The starting design was a nanobody modelled against a bacterial HicB-like antitoxin domain-containing protein.

Target sequence: MNHTFSVLITKEKNWYVARCPELDVTSQGKTIEKAKENLKEAVELYIESFGLEDLPRPKSEPIWTTMEIKV

Starting nanobody: QVQLQESGGGLVQPGGSLRLSCAASGSIFSIIFMGWYRQAPGKQREQVATILGDGRIIYADSVKGRFTISRDNAKNTVYLQMNSLKPEDTAVYYCNAAVVRRGEGAEESWGQGTQVTVSS

Predicted structure:
């Protein structure tokens, strides 16, 4: 059974940083694709070591959005 | 090439206390988990206490209430406070960490171990 994890990507100087909020795991890469690949490896190692049994099963896929605020 | 350096082991009488430290060094971007395993002679290595990336802590049942793990994120260091030590706690204690290296994927590392002996 596949398990969906969120990926948040931000650019920090010359690096892309990828974060998995569900596990609070982060990675980086020179491209978005490499940052995601590195994050996947970290998530896989976490799961291999400790599994997912204590994480709540998501009710639905998370939605990420933005809003503008005049400041 | 993440290196783990344990310290704090030694000889202690039953009922005593010890505090282990493990510092992670190298090109670390983030820590996935850090913790402690132990291995007594003739036995398999067993998990003792681990802090996960989300802050969850996992203890072996045999140490619950007696051992406390904590982490100093600024120093990439974990501590194991071991109270009410018993002869059954005698073992080599190994630091274990899974980290993400800068610009790279994940790797799991082990320390060389520190001896804890609980004896009269």
């Amino acid at each position: 059974m596949n398990h969906t994890f969120s990926v948040l990507i931000t650019k920090e100087k010359n690096w892309y940083v990828a974060r998995c909020p569900e596990l609070d795991v982060t990675s980086q890469g020179k491209t978005i694709e490499k940052a995601k690949e590195n994050l996947k490896e970290a998530v896989e190692l976490y799961i291999e070591s400790f599994g997912l049994e204590d994480l709540p099963r998501p009710k639905s896929e998370p939605i990420w959005t933005t809003m503008e605020i005049k400041v | 090439q993440v290196q783990l350096q344990e310290s704090g082991g030694g000889l202690v009488q039953p009922g005593g206390s010890l505090r282990l430290s493990c510092a992670a060094s190298g090109s670390i971007f983030s820590i996935i988990f850090m913790g402690w395993y132990r291995q007594a002679p003739g036995k398999q290595r067993e998990q003792v206490a681990t802090i996960l990336g989300d802050g969850r802590i996992i203890y072996a049942d045999s140490v619950k209430g007696r051992f406390t793990i904590s982490r100093d994120n600024a120093k990439n260091t974990v501590y194991l406070q071991m109270n009410s030590l018993k002869p059954e706690d005698t073992a080599v204690y190994y630091c274990n960490a899974a980290v993400v290296r800068r610009g790279e994927g994940a790797e799991e590392s082990w320390g060389q171990g520190t001896q804890v002996t609980v004896s009269s």

Residues are numbered sequentially along each chain, not by an antibody scheme. The binder's CDR1 lay against the target strand from Val25 to Gln28 and reached the helix bearing Tyr46 and Phe50, which CDR2 also covered. CDR3 extended from target Trp15 and Gln28 to the helical stretch between Asn38 and Leu45. All structures and binding effects were computed, not measured. Each step altered the best design so far, called the parent.

## Step 1: V100Y+E104S

Binder Val100 rested on target Ser27, and the Glu104 backbone hydrogen-bonded to target Asn38. Predicted binding by the variant trailed far behind the parent's. No reliable pose emerged; tyrosine may have been too bulky, but neither change was tested alone.

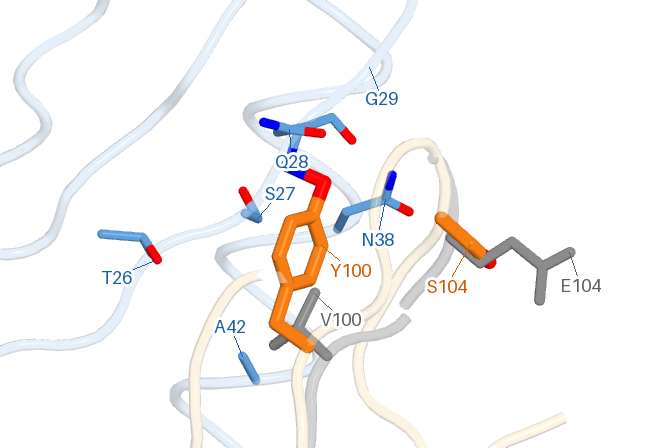
V100Y+E104S near target Ser27 and Asn38, with old side chains gray, new ones orange and target residues blue. Here and below, any dashes link polar atoms that lie close in one sampled model; the text follows the consensus of the predictions, so the two can differ.

## Step 2: E104I

This change replaced only Glu104, the backbone partner of target Asn38. It yielded a looser predicted binder. Isoleucine only grazed Asn38, and binder Gly103 also lost its bond to that residue, suggesting that the branched side chain disturbed the loop.

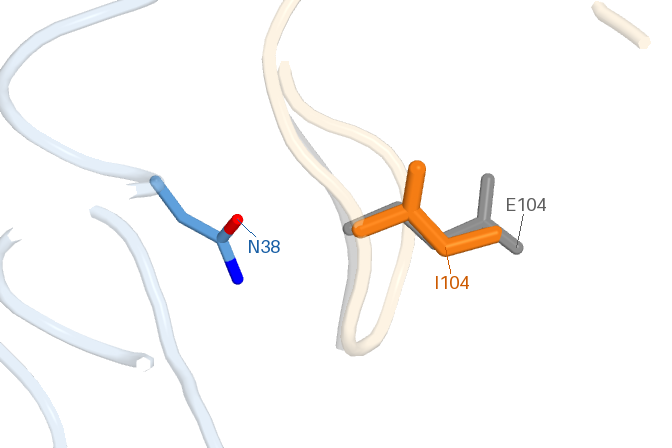
E104I beside target Asn38.

## Step 3: V100T+E104G

Val100, against target Ser27, and Glu104, bonded to target Asn38, were again replaced together. Once this was done, the modelled interaction was strengthened, and the variant became the parent. Thr100 kept the packing and added a hydrogen bond to the target Thr26 backbone, probably because it offered a hydroxyl in a valine-sized side chain. Gly104 retained the Asn38 bond, although binder Gly103 lost its own.

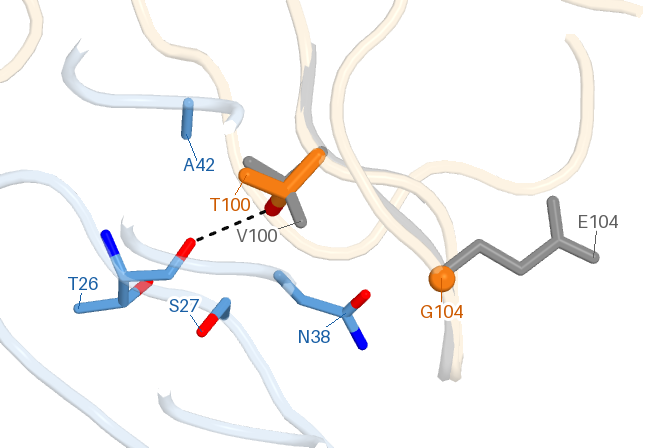
V100T+E104G with target Thr26, Ser27 and Asn38.

## Step 4: T100N+E108L

Thr100 engaged target Thr26 and Ser27, while Glu108 lay on target Leu45. Following these changes, the nanobody was predicted to bind much more weakly. It could not be placed with confidence, so loss of threonine's fit to the strand remained only a possible cause.

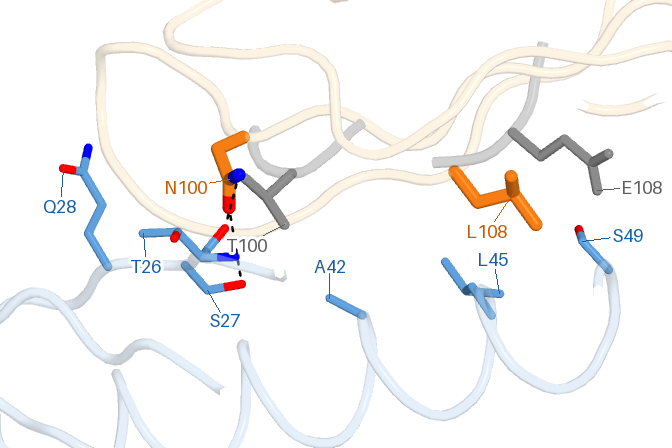
T100N+E108L with target Thr26, Ser27 and Leu45.

## Step 5: D54N

Binder Asp54 sat against target Asp24. With asparagine in its place, the binder was expected to bind better, and the change was kept. Asn54 hydrogen-bonded to the target Glu22 backbone and met target Leu23 through packing and a backbone-to-backbone bond. Some contacts shifted elsewhere, but removing a negative charge beside an acidic patch was the likely benefit.

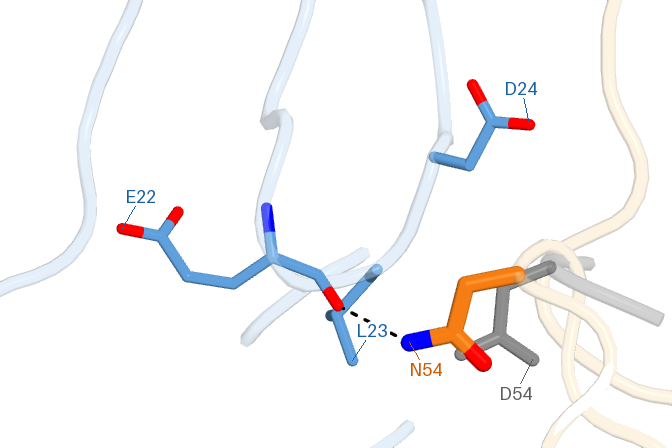
D54N beside target Glu22, Leu23 and Asp24.

## Step 6: F29Y+G105D

Phe29 covered target Val17, Thr26, Ser27 and Gln28; Gly105 brushed target Asn38 and Glu41. The variant's computed binding fell short of the parent's. Tyr29 lost the Val17 contact, Asp105 approached the like-charged Glu41, and the flanking binder residues lost backbone bonds to the helix. Repulsion plausibly contributed, though the two effects were not separated.

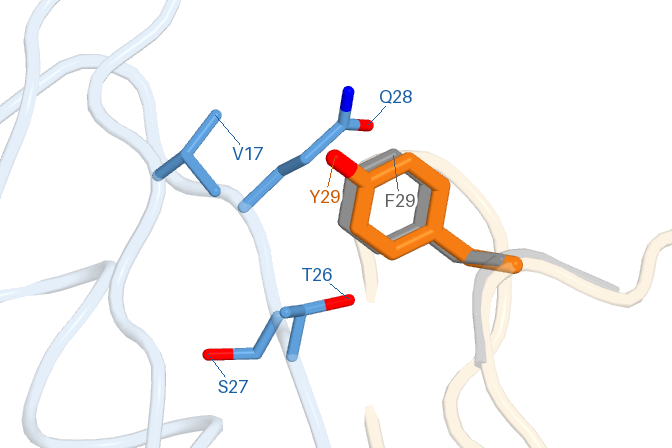
F29Y against target Val17, Thr26, Ser27 and Gln28.

## Step 7: I58V+R101I+A106P

Ile58 touched target Phe50 and Asp54, Arg101 had no steady partner, and Ala106 lay on target Glu41 and Ala42, its backbone bonded to the former. Together, the changes yielded a tighter predicted binder, and all were carried forward.

Val58 still met Phe50, Ile101 remained unengaged, and Pro106 kept the packing without the hydrogen bond. Binder Ile32, Phe33 and Leu52 gained contacts with target Tyr46, Leu45 and Phe50, respectively, while a few others were lost. Proline may have stiffened CDR3 usefully, but no single change could be credited.

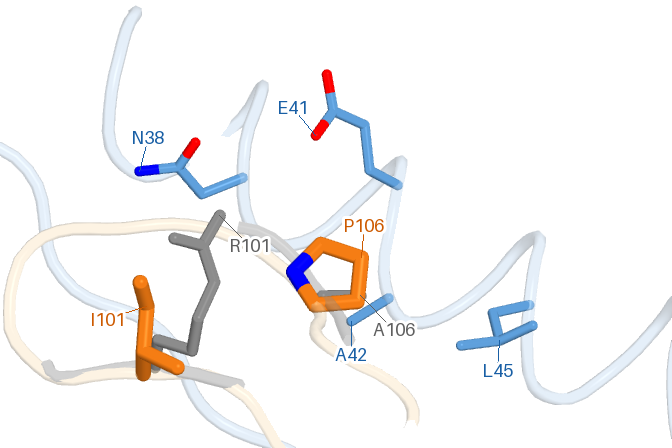
R101I+A106P with target Asn38, Glu41, Ala42 and Leu45.

## Step 8: G53Y+G103H

Gly53 skimmed target Leu23, Asp24 and Tyr46, and the Gly103 backbone bonded to target Gln28. Once both were replaced, the predicted interaction was severely undermined. No dependable pose was found, perhaps because one or both sites lacked room for a ring.

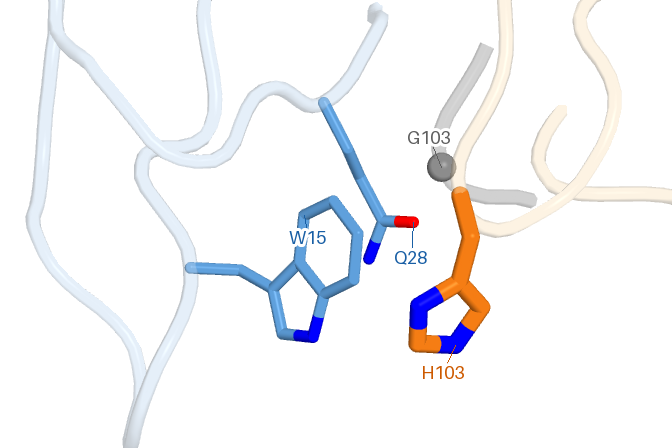
G103H near target Trp15 and Gln28.

## Step 9: F29Y+G103N

Phe29 lay across target Val17 and Thr26 to Gln28, and Gly103 bonded to that same glutamine. Following the changes, modelled binding was weaker. Both positions kept their partners, and Asn103 additionally reached target Trp15, so the contacts did not explain the decline.

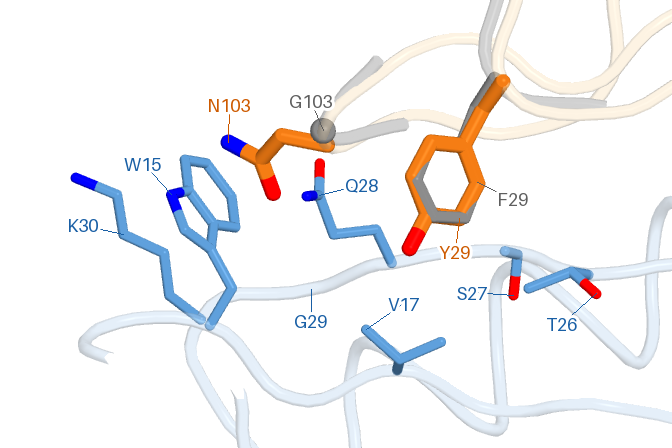
F29Y+G103N with target Trp15, Val17 and Thr26 to Gln28.

## Step 10: N54S+G104T

Asn54 bonded to target Glu22, Leu23 and Tyr46, whereas Gly104 now lightly touched target Ser27, Gln28 and Asn38. With both changes in place, binding was expected to be far worse. Ser54 lost the Glu22 bond, Thr104 made little contact, and the Gln28 bond passed from binder Gly103 to Arg102. Serine's shorter reach, a reshaped CDR3, or both may have been responsible.

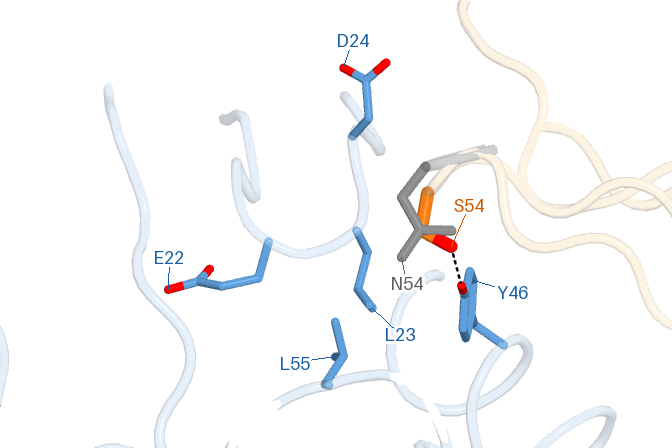
N54S among target Glu22, Leu23, Asp24 and Tyr46.

## Step 11: G104E

Gly104, in glancing contact with target Ser27, Gln28 and Asn38, was returned to the original glutamate. Predicted binding by this variant trailed the parent's. Glu104 scarcely met the target, although binder Gly105 and Pro106 gained helix contacts. This isolated a preference for glycine, possibly reflecting backbone freedom or the cost of charge near an acidic target.

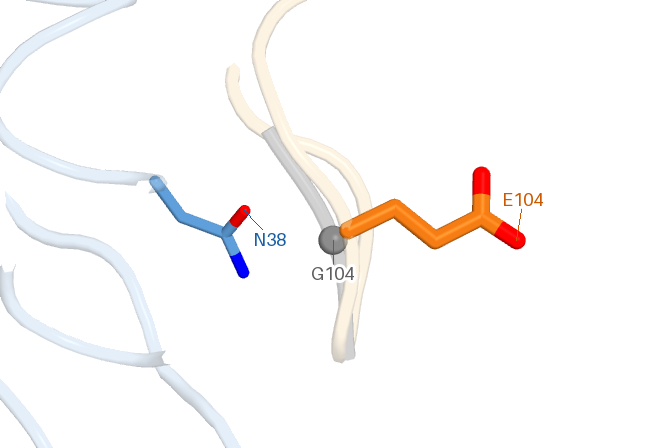
G104E beside target Asn38.

## Step 12: G103T+G105D

Gly103 bonded to target Gln28, and Gly105 bordered target Asn38 and Glu41. Replacing them yielded a far looser binder in the prediction. No trustworthy pose was available to inspect; a strained turn and repulsion from Glu41 were both possible.

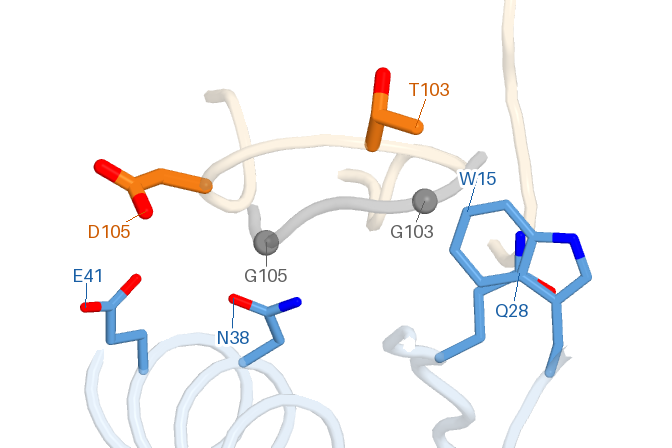
G103T+G105D with target Trp15, Gln28, Asn38 and Glu41.

## Step 13: F29E+G104A

Phe29 spanned target Val17 and Thr26 to Gln28, while Gly104 made only faint contact nearby. Once the changes were made, the computed interaction was greatly weakened. Glu29 hydrogen-bonded to Gln28 but lost the ring's packing, and Ala104 added little. Binder Thr100 and Gly103 also lost strand contacts, despite gains by Arg102 and Pro106. Removing the aromatic cover probably mattered, though alanine may have shared the cost.

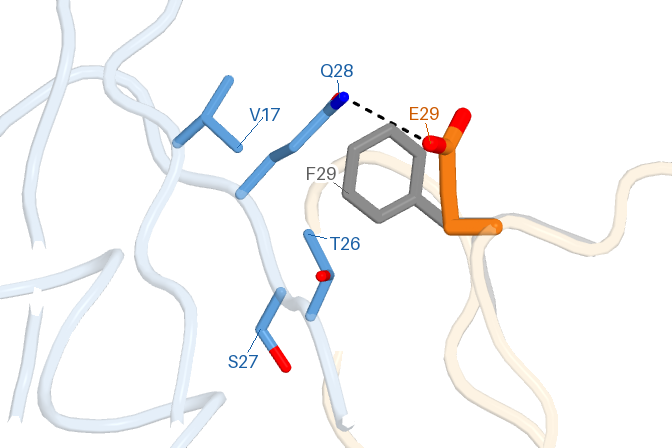
F29E facing target Val17, Thr26, Ser27 and Gln28.

## Step 14: G103N

Gly103, bonded through its backbone to target Gln28, was changed alone. The nanobody was then predicted to bind more weakly. Asn103 kept the bond and touched target Trp15, so the cost may have lain in backbone geometry rather than contacts. The decline in step 9 therefore need not have come from Tyr29.

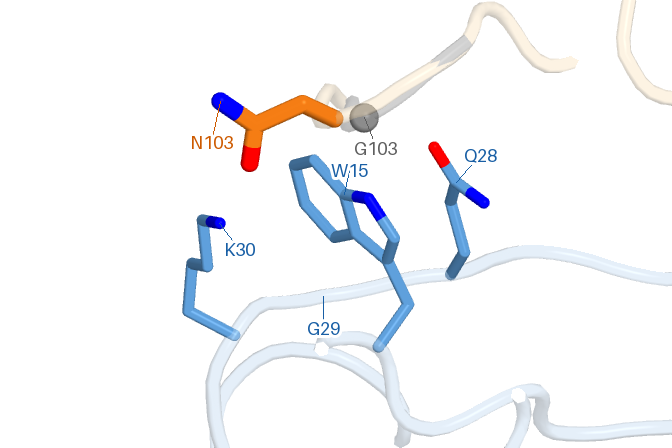
G103N beside target Trp15 and Gln28.

## Step 15: G53P+G103P

Gly53 sat at the edge of target Leu23, Asp24 and Tyr46, and Gly103 bonded to target Gln28. With two prolines in place, the design was expected to bind much worse. Pro53 leaned on Asp24 and Tyr46, and Pro103 on target Trp15, but the Gln28 bond disappeared, as did binder Asn54's hold on Leu23. Proline restricts the backbone and lacks an amide hydrogen, which could explain these losses.

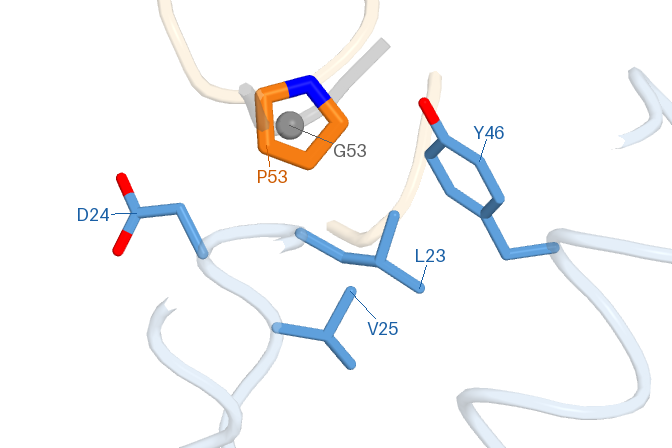
G53P near target Leu23, Asp24 and Tyr46.

## Step 16: R56L+T100L+E108K

Arg56 formed a salt bridge with target Asp54 and bonded to the target backbone at Phe50 and Gly51. Thr100 bonded to target Thr26, and Glu108 grazed target Leu45. The variant's predicted binding fell far below the parent's. Leu100 packed against target Ser27, Asn38 and Ala42, and Lys108 against Leu45, while Leu56 made little contact. Neither leucine could reproduce the polar interactions, and the added packing apparently failed to compensate.

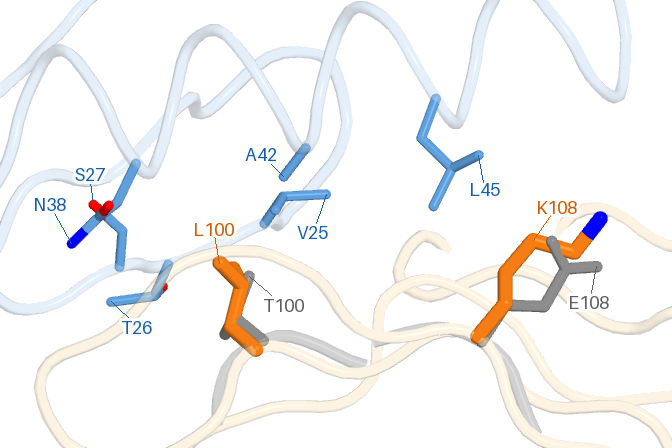
T100L+E108K with target Thr26, Ser27, Asn38, Ala42 and Leu45.

## What the predictions favored

The best design was the step 7 variant, carrying D54N+I58V+V100T+R101I+E104G+A106P. It had a confidently modelled interface and was predicted to bind far better than the starting nanobody.

Final sequence: QVQLQESGGGLVQPGGSLRLSCAASGSIFSIIFMGWYRQAPGKQREQVATILGNGRIVYADSVKGRFTISRDNAKNTVYLQMNSLKPEDTAVYYCNAAVTIRGGGPEESWGQGTQVTVSS

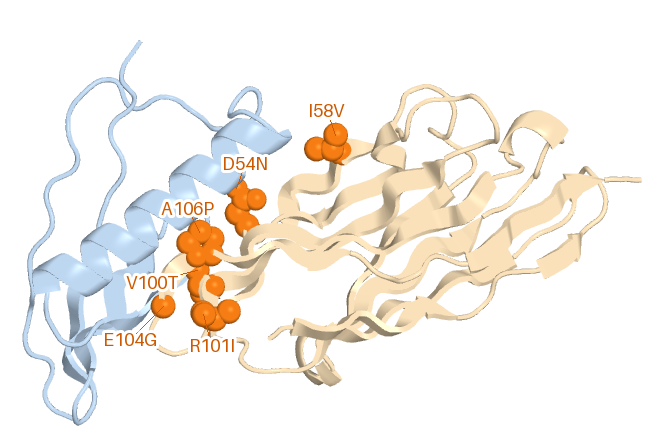
The final complex, with the target pale blue, the binder pale orange and side chains differing from the start as orange spheres.

The predictions favored a binder that covered two surfaces. An aromatic ring at binder position 29 lay over target Val17 and the neighboring strand. Hydrophobic Ile32, Phe33, Leu52 and Val58 covered the helix around target Tyr46 and Phe50, with Pro106 farther along at target Glu41 and Ala42.

Around this packing, the favored polar residues largely addressed the target's backbone. The small hydroxyl-bearing Ser30 and Thr100 bonded to target Thr26, neutral Asn54 suited the acidic patch around target Leu23, and positive Arg56 met both the helix end and target Asp54. Glycine was preferred at binder positions 103 and 104, and possibly at 53 and 105, which were changed only in combination.

The features to avoid, on this computed evidence, were negative charge near target Asp24 and probably Glu41, added side chains in the glycine-rich CDR3 turn, and, less certainly, larger residues at binder position 100. Extra contacts alone did not ensure better predicted binding.